A nanobody against a sigma-70 region 2 domain from Flavivirga rizhaonensis: changes at the binding interface

The target was an RNA polymerase sigma-70 region 2 domain-containing protein from the bacterium Flavivirga rizhaonensis, taken as the chain shown below, which may be one domain of the full protein. Sigma-70 factors guide bacterial RNA polymerase to promoters, and region 2 is the part that recognises the −10 element. The binder was a nanobody, a single antibody domain that contacts its target mainly through three loops, CDR1 to CDR3.

Target sequence: MNNKIFSNKELMERVKRSDHKAYKLLYERLWESLYIKAFSMLGDKDLAKDVIQDIWISLWEGRSEIKNDNIEGYLMNAVRFKVYNEFRNLKYQNYLLS

Starting nanobody sequence: QVQLVESGGGSVQAGGSLRLSCVASGDTSDTDAMGWFRQAPGKEREGVAALLVVDGDPYYADSVKGRFTVSLDNAKNTVYLQMNSLKPEDTALYYCAAADVLIRRGKAILKPDYWGQGTQVTVSA

Predicted complex (target, then binder):
Amino acid sequence: MNNKIFSNKELMERVKRSDHKAYKLLYERLWESLYIKAFSMLGDKDLAKDVIQDIWISLWEGRSEIKNDNIEGYLMNAVRFKVYNEFRNLKYQNYLLS
Amino acid sequence: QVQLVESGGGSVQAGGSLRLSCVASGDTSDTDAMGWFRQAPGKEREGVAALLVVDGDPYYADSVKGRFTVSLDNAKNTVYLQMNSLKPEDTALYYCAAADVLIRRGKAILKPDYWGQGTQVTVSA
Repeated sequence: MNNKIFSNKELMERVKRSDHKAYKLLYERLWESLYIKAFSMLGDKDLAKDVIQDIWISLWEGRSEIKNDNIEGYLMNAVRFKVYNEFRNLKYQNYLLS
Repeated sequence: QVQLVESGGGSVQAGGSLRLSCVASGDTSDTDAMGWFRQAPGKEREGVAALLVVDGDPYYADSVKGRFTVSLDNAKNTVYLQMNSLKPEDTALYYCAAADVLIRRGKAILKPDYWGQGTQVTVSA
């Protein structure tokens, strides 16, 4: 008996075809790692939640236009981009732990 | 884990140019920024230039603005530092770093997680 577990790439291909079940499964697999990243960057759970909500809404709305084969990397970069756009004009500072 | 290997250091006369390279290998998926730090004898390590791995403006220390250019080749996982118009004050051990970015109190802070071995740049008068 062959059981197929859909990869995240395969789920995203189905999401591009407006498959709500694939979208839900992709969300369930990935939301926590994205939230942890957003929280690590922001240090604020409410801001991190807002970033995650915006990213998932944007993924669904723009699903047919996404061409990246690596959805995990794409979404992780979306977290970074969203955080950076919110805080544009920030200067980098060196931080060395001792 | 990320491994960083620098190359391109050497000796050059003042006014000359060098191009440093840093190849990253391993799992770079968690890296927010890549950059260059330097340490001269008897001085603290200082940031030189950095680039967000996502599209963004590069950062340069004031002492190198207009002379140094940082760039990233994502396909090769390689960050470069083009150093032009070199001065004796640029003499230092140059380190590549892979860093997290933290946003705190409206500021972006680089937190290096991984360092290369360093490559020596020596600029003679």

Residues are numbered sequentially along each chain, not by an antibody scheme. The site combined helical target residues, from Lys37 to Leu42 and from Asn77 to Arg88, with a C-terminal stretch from Leu90 to Ser98. It offered a greasy, aromatic surface (Leu42, Phe81, Val83, Tyr84, Phe87, Tyr92, Tyr95), basic groups at Lys37, Arg80 and Arg88, and exposed backbone around Met41 and Leu96. In the starting model, binder Asp32 formed salt bridges with Lys37 and Arg80, while CDR3 supplied most of the remaining contacts. All structures and all effects on binding described here came from a prediction model; none was measured at the bench. In each trial, changes were made to the best design so far, called the reference.

The first trial was p.Tyr59Asp/p.Gly106Glu/p.Ala108Leu. Binder Tyr59, in CDR2, had packed against target Tyr92; in CDR3, Gly106 had only approached Leu90 and Ala108 had packed against it. The combination was predicted to boost binding, and it became the reference. The pose shifted: Leu108 now lay against Tyr92, as did Asp59, and binder Asp55 gained contact with Phe81. The larger hydrophobic side chain at 108 probably suited this aromatic surface better than alanine, although the three changes were not separated.

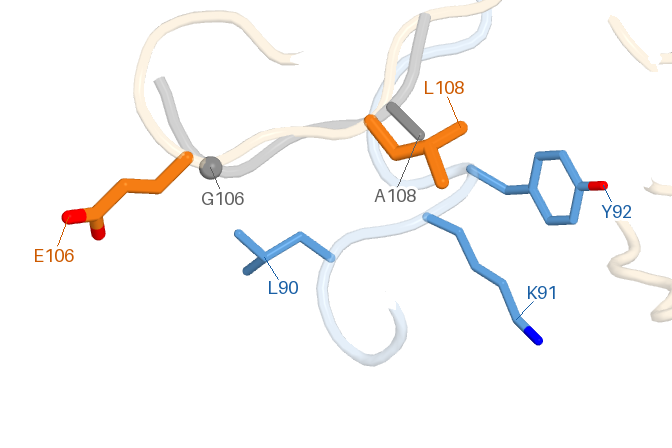
Close-up of p.Ala108Leu and p.Gly106Glu, with the old side chains in gray, the new ones in orange and target residues Leu90, Lys91 and Tyr92 in blue. Dashes in these pictures mark polar contacts in a single prediction; the text counts only contacts that most of the models share.

The second trial, p.Arg104Lys/p.Glu106Leu, stayed within CDR3. The Arg104 side chain had hydrogen-bonded to the backbone of target Met41, and Glu106 had sat loosely near Leu90. Binding was predicted to diminish, so the reference stood. Lys104 made no steady contact and Leu106 merely came near Phe87. Lysine kept the positive charge, so the lost hydrogen bond seems a likelier cause than charge.

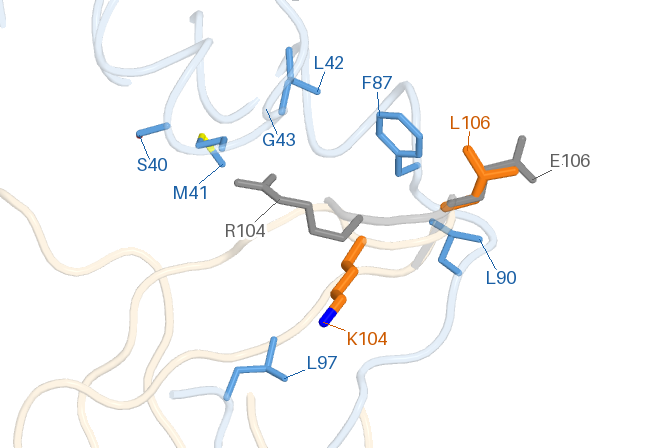
Close-up of p.Arg104Lys and p.Glu106Leu, with target residues Ser40, Met41, Leu42, Gly43, Phe87, Leu90 and Leu97.

In the third trial, p.Val54Ile/p.Asp59Tyr, both positions lay in CDR2. Val54 had packed on Asn77, Phe81 and Tyr84, and Asp59 on Tyr92. The pair was predicted to boost binding and was carried forward. Ile54 kept its predecessor's contacts, while Tyr59 moved to Tyr95 as the pose shifted. Some packing was lost elsewhere, notably from Ile103 to Leu42 and Val83, so the contacts do not fully explain the gain; the extra bulk of isoleucine in a hydrophobic pocket may have helped.

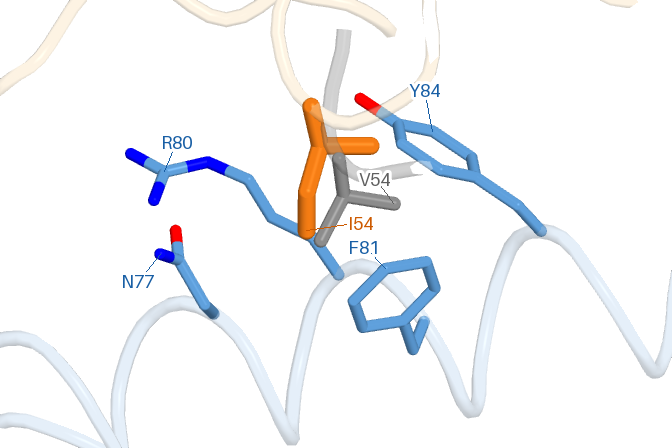
Close-up of p.Val54Ile, with target residues Asn77, Arg80, Phe81 and Tyr84.

Next came p.Asp57Gln/p.Arg104Asn/p.Ile109Tyr. Asp57, in CDR2, had formed a salt bridge with target Arg88; the Arg104 side chain had bonded to the backbone of Ser40 and Met41; Ile109 had approached Leu96. This trial was predicted to diminish binding strongly, and the reference was kept. Gln57 still packed on Arg88 and Tyr109 packed on Leu96, but Asn104 had no steady contact. Glutamine is uncharged, so losing the salt bridge probably contributed.

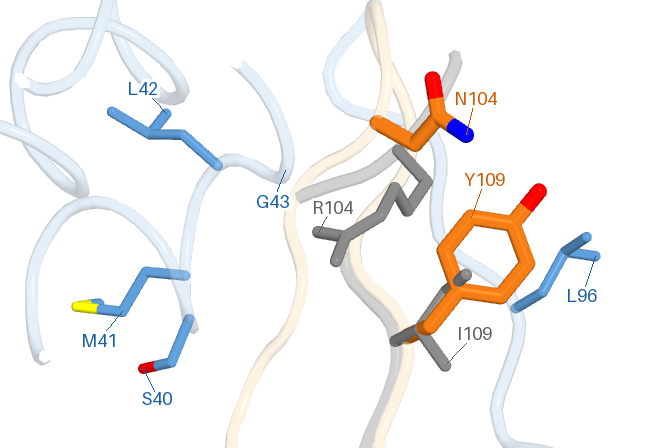
Close-up of p.Arg104Asn and p.Ile109Tyr, with target residues Ser40, Met41, Leu42, Gly43 and Leu96.

The fifth trial was p.Ser29Ala/p.Tyr59Arg/p.Leu108Tyr. CDR1 residue Ser29 had lain near Arg80, Tyr59 had packed on Tyr95, and Leu108 had packed on Phe87 and Tyr95 while pairing with Leu96 through its backbone. A large predicted loss of binding followed, and nothing was carried forward. Arg59 found no steady partner. Tyr108 turned to Tyr84 and Tyr92, and its backbone pairing disappeared as the pose shifted. The bulkier tyrosine may not have fitted where leucine had.

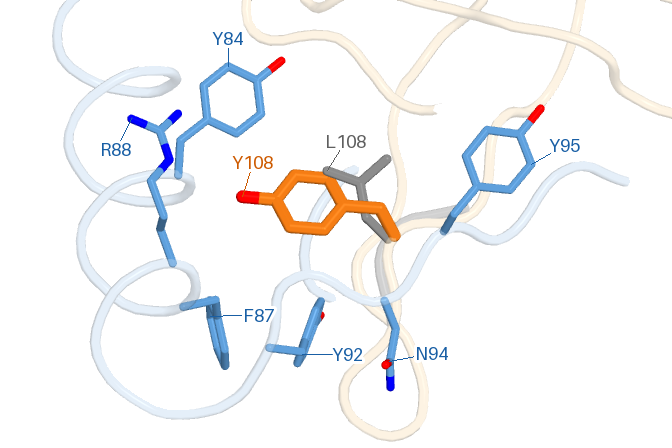
Close-up of p.Leu108Tyr, with target residues Tyr84, Phe87, Arg88, Tyr92, Asn94 and Tyr95.

The sixth trial, p.Ser29Phe/p.Leu110Asn, revisited Ser29 near Arg80 and altered Leu110, a CDR3 residue packed on target Leu97. Binding was predicted to diminish greatly, leaving the reference in place. The model gave no reliable placement for the variant, so its new contacts cannot be read. A polar amide is a poor substitute for leucine beside Leu97, which may be part of the reason.

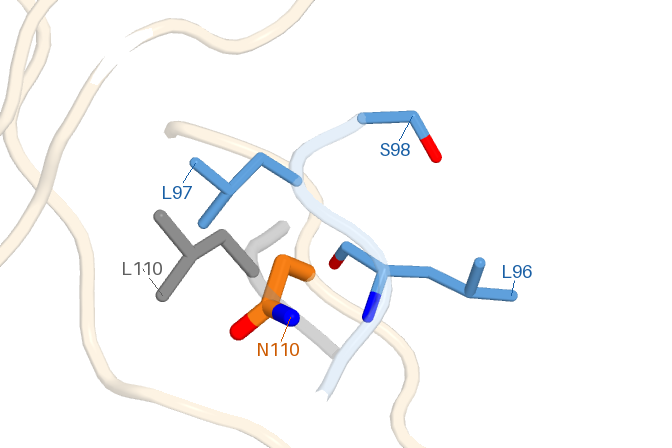
Close-up of p.Leu110Asn, with the variant laid onto the earlier design's pose and target residues Leu96, Leu97 and Ser98 shown.

The seventh trial was p.Leu52Pro/p.Asp100Tyr. CDR2 residue Leu52 had packed on Tyr84, and CDR3 residue Asp100 had come close to Lys37. The change was predicted to diminish binding by a wide margin, and it was dropped. Pro52 touched both Tyr84 and Tyr92, yet Tyr100 had no steady contact. In the shifted pose Ser29 gained a backbone hydrogen bond to Arg80, but Asp55 lost a salt bridge with Arg88 and Val101 left Tyr84. The missing charge pair is a plausible cause.

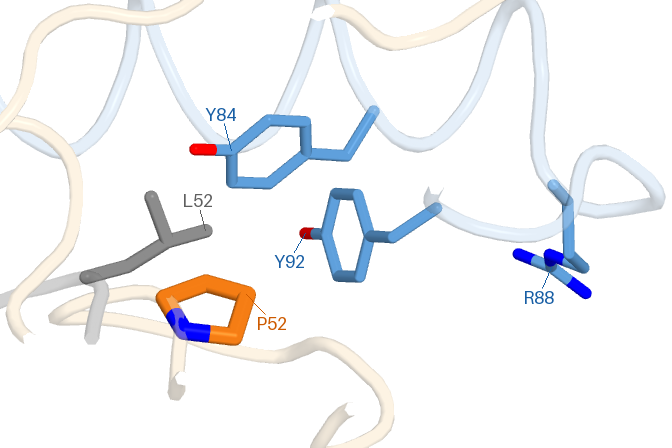
Close-up of p.Leu52Pro, with target residues Tyr84, Arg88 and Tyr92.

In the eighth trial, p.Ile103Met/p.Lys107Met, Ile103 had paired with Met41 backbone to backbone and packed on Phe87, while Lys107 had packed on Leu96. Binding was predicted to diminish, though not drastically, and the reference stayed. Met103 retained both contacts and Met107 added Asn94 and Tyr95; Ala61, Leu110 and Pro112 also gained contacts. The contacts therefore do not explain this result.

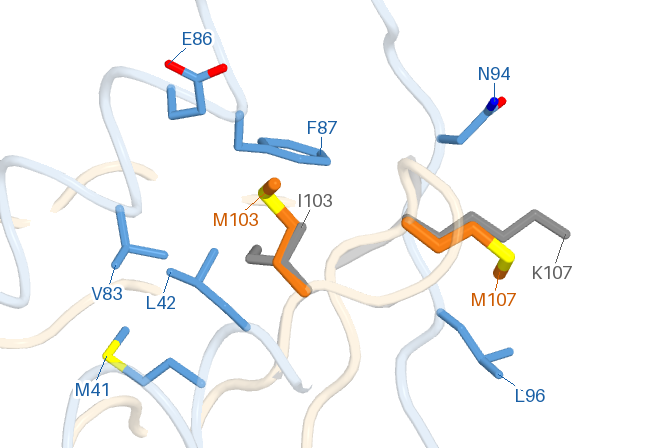
Close-up of p.Ile103Met and p.Lys107Met, with target residues Met41, Leu42, Val83, Glu86, Phe87, Asn94 and Leu96.

The ninth trial, p.Ile54Val/p.Asp100Thr/p.Leu108Ala, trimmed two hydrophobic side chains. Ile54 had packed on Asn77, Phe81 and Tyr84, Asp100 had neared Lys37, and Leu108 had covered Phe87 and Tyr95. The trio was predicted to diminish binding severely and was not adopted. Val54 kept its contacts and added Arg80, and Thr100 stayed near Lys37. Ala108 kept its backbone pairing with Leu96 but lost Phe87, suggesting that the smaller side chain left too little hydrophobic packing.

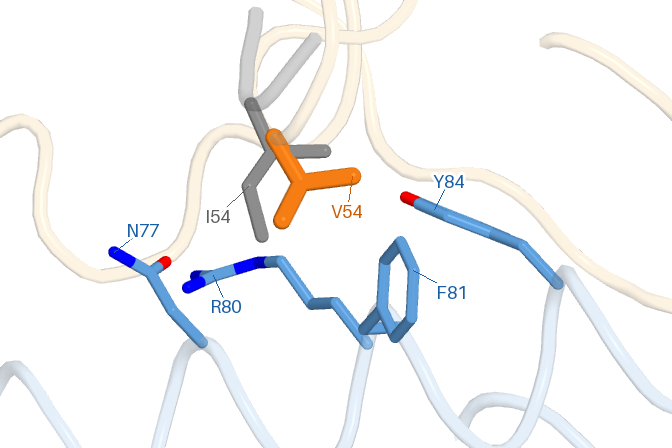
Close-up of p.Ile54Val, with target residues Asn77, Arg80, Phe81 and Tyr84.

The tenth trial, p.Asp32Ser/p.Leu102Ser, altered the CDR1 aspartate bridging Lys37 and Arg80, and a CDR3 leucine lying close to Ser40 and Met41. It was predicted to diminish binding heavily, so the reference was unchanged. No trustworthy pose emerged. Serine carries no charge to offer the two basic target residues, a likely weakness.

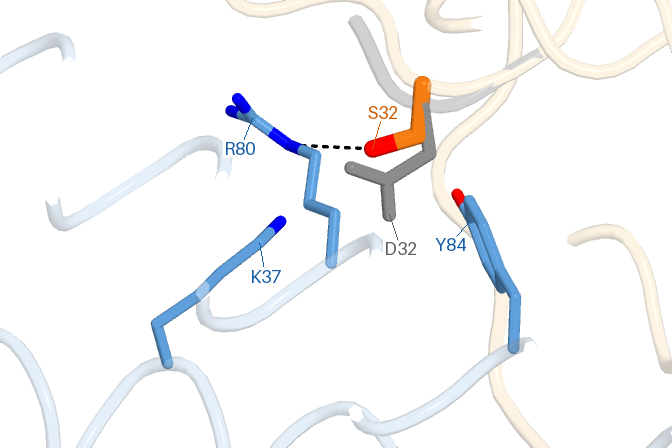
Close-up of p.Asp32Ser, with target residues Lys37, Arg80 and Tyr84.

The eleventh trial was p.Leu52Asp/p.Arg104Trp. Leu52 had packed on Tyr84, and the Arg104 side chain had held the backbone of Ser40 and Met41. Here too the predicted loss of binding was large, and the reference survived. The placement was again unreliable. A charged aspartate probably could not replace leucine's hydrophobic packing on Tyr84.

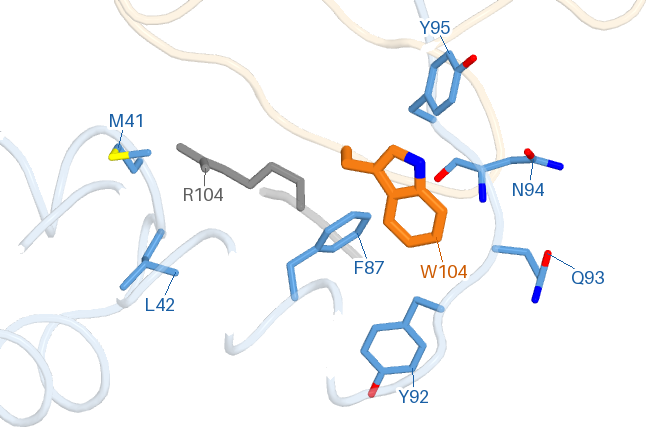
Close-up of p.Arg104Trp, with the variant laid onto the earlier design's pose and target residues Met41, Leu42, Phe87, Tyr92, Gln93, Asn94 and Tyr95 shown.

The twelfth trial, p.Ala99Leu/p.Ile103Leu, returned to CDR3. Ala99 had touched nothing steadily on the target; Ile103 had paired with the Met41 backbone and packed on Phe87. The pair was predicted to boost binding greatly and became the new reference. Leu99 still made no steady contact, but Leu103 kept its pairing and now packed on Leu42, Val83, Glu86 and Phe87. Ser29 also gained a backbone hydrogen bond to Arg80. Leucine, with the same number of carbons but a different branching, apparently filled this hydrophobic patch better, though any contribution from Leu99 remains unresolved.

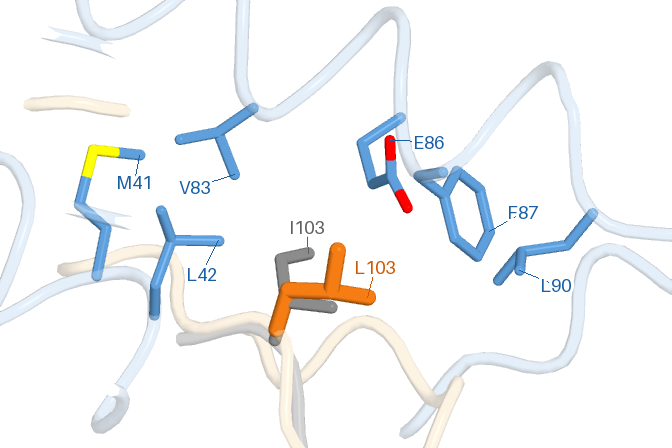
Close-up of p.Ile103Leu, with target residues Met41, Leu42, Val83, Glu86, Phe87 and Leu90.

The thirteenth trial was p.Asp57Thr/p.Leu103Tyr/p.Leu110Ile. Asp57 had bridged Arg88, Leu103 had filled the patch just described, and Leu110 had packed on Leu97 while pairing with the backbone of Leu96 and Ser98. Binding was predicted to diminish markedly, and the reference held. Ile110 preserved its contacts, whereas Tyr103 exchanged Leu42 and Glu86 for Met41 and Tyr84. Thr57 lost the salt bridge, and Asp55 lost its own to Arg88; this unpaired positive charge may have been costly.

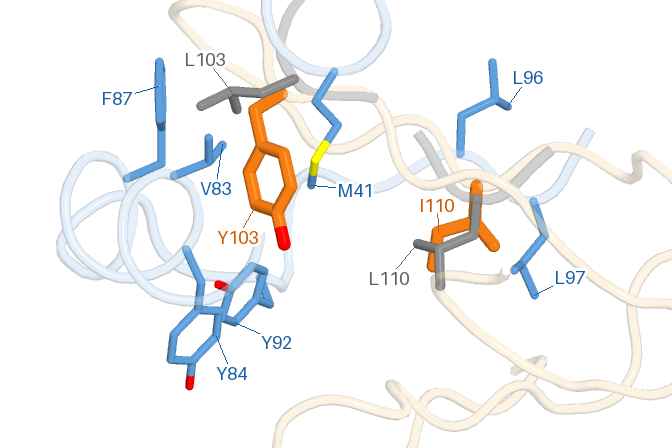
Close-up of p.Leu103Tyr and p.Leu110Ile, with target residues Met41, Val83, Tyr84, Phe87, Tyr92, Leu96 and Leu97.

The fourteenth trial, p.Val101Ile/p.Leu108Ala, involved Val101, packed on Tyr84, and Leu108, packed on Phe87 and Tyr95 and paired with the backbone of Asn94 and Leu96. It was predicted to diminish binding sharply and went no further. Ile101 added Phe87, and Asp30 gained a salt bridge with Arg80, but Ala108 kept only Phe87. Reduced hydrophobic bulk at 108 is again a reasonable explanation.

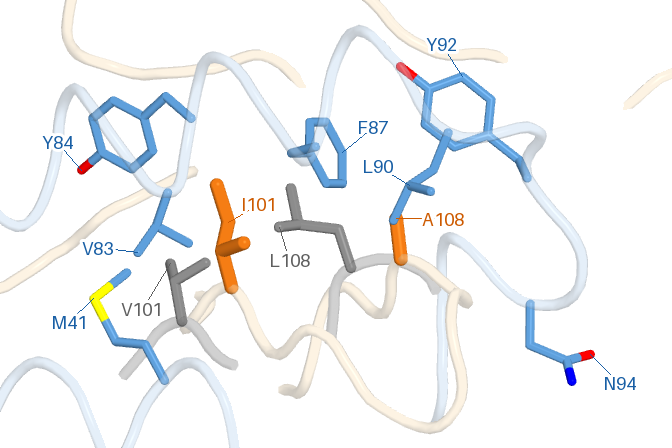
Close-up of p.Leu108Ala and p.Val101Ile, with target residues Met41, Val83, Tyr84, Phe87, Leu90, Tyr92 and Asn94.

The fifteenth trial combined p.Tyr59Lys/p.Leu103Glu/p.Ile109Ser. Tyr59 had packed on Phe87 and Tyr95, Leu103 on its hydrophobic patch, and Ile109 had neared Leu96 and Ser98. The predicted drop in binding was large, and the reference remained. No dependable pose was obtained. Glu103 would have put a negative charge in a greasy patch beside acidic Glu86, an unfavourable setting.

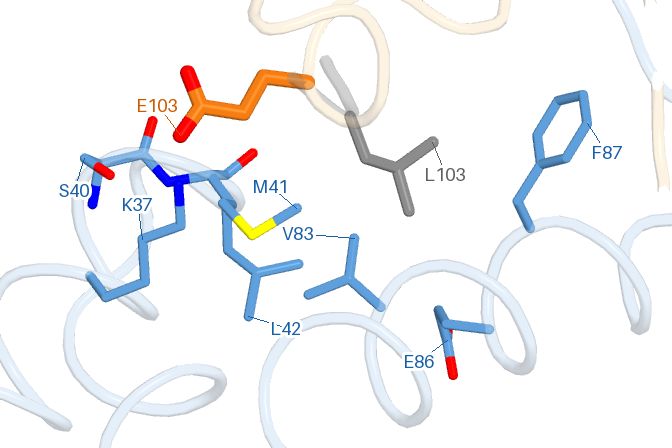
Close-up of p.Leu103Glu, with the variant laid onto the earlier design's pose and target residues Lys37, Ser40, Met41, Leu42, Val83, Glu86 and Phe87 shown.

The sixteenth trial was p.Lys107Arg/p.Leu110Gly. Lys107 had packed on Asn94 and Tyr95, and Leu110 on Leu97 alongside its backbone pairing. This was predicted to diminish binding substantially, and the reference was retained. The model was not confident of the pose. Glycine has no side chain to pack on Leu97, which may have weakened this edge.

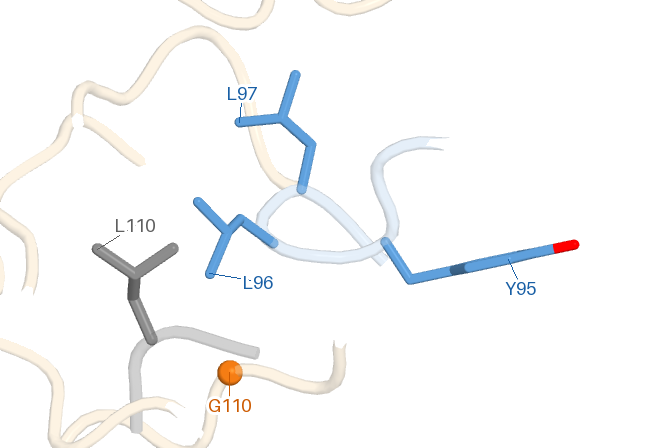
Close-up of p.Leu110Gly, with target residues Tyr95, Leu96 and Leu97.

The seventeenth trial, p.Asp57Tyr/p.Leu108Pro, replaced the Asp57 that bridged Arg88 and the Leu108 that packed on Phe87 and Tyr95 and paired with Asn94 and Leu96. It was predicted to diminish binding strongly, and the reference was not displaced. Tyr57 packed on Arg88 without a charge to offer, and Pro108 touched Phe87, Leu90 and Tyr92 but lost the backbone pairing, to which proline is poorly suited.

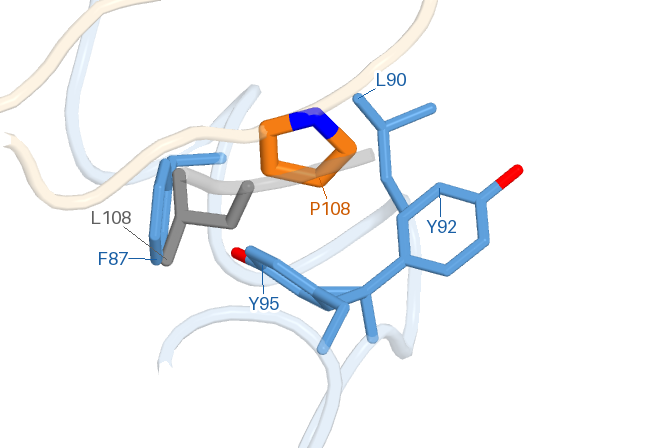
Close-up of p.Leu108Pro, with the old binder laid onto the new pose and target residues Phe87, Leu90, Tyr92 and Tyr95 shown.

The best design overall was therefore the one carrying p.Ala99Leu/p.Ile103Leu from the twelfth trial. It differed from the start at Ile54, Leu99, Leu103, Glu106 and Leu108, with Tyr59 restored, and was predicted to bind far better than the starting nanobody.

Final nanobody sequence: QVQLVESGGGSVQAGGSLRLSCVASGDTSDTDAMGWFRQAPGKEREGVAALLVIDGDPYYADSVKGRFTVSLDNAKNTVYLQMNSLKPEDTALYYCAALDVLLRREKLILKPDYWGQGTQVTVSA

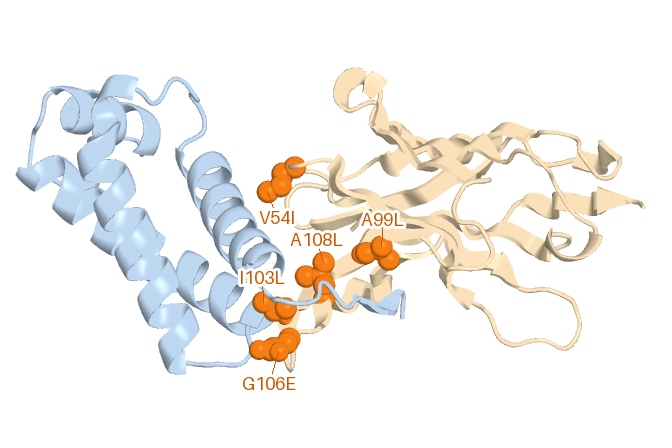
The whole final complex, with the target in pale blue, the binder in pale orange and the side chains that differ from the start as orange spheres.

Taken together, the predictions favored a binder that matched this target's hydrophobic surface with well-sized aliphatic side chains and its basic residues with acids. Every trial combined changes, so these lessons concern positions in context. At 103, leucine against Leu42, Val83 and Phe87 was favored over isoleucine, methionine, tyrosine and glutamate. At 108, leucine fared best; alanine, tyrosine and proline each appeared in losing combinations, and the backbone pairing there seemed worth preserving. Leucine was also retained at 52 and 110, where proline or aspartate, and asparagine, glycine or isoleucine, came with losses; isoleucine at 110 kept its contacts, so its part is doubtful. At 54, isoleucine was favored over valine. Asp32 faced Lys37 and Arg80, and Asp57 faced Arg88; uncharged replacements at either accompanied large losses. Arg104 held the backbone of Ser40 and Met41, and lysine, asparagine and tryptophan did not visibly replace it. Position 59 accepted tyrosine or aspartate in improving combinations, but arginine and lysine coincided with losses. The predictions thus advise against placing polar or charged groups in the hydrophobic patches, shrinking Leu108, or giving up the acids that face the target's basic residues.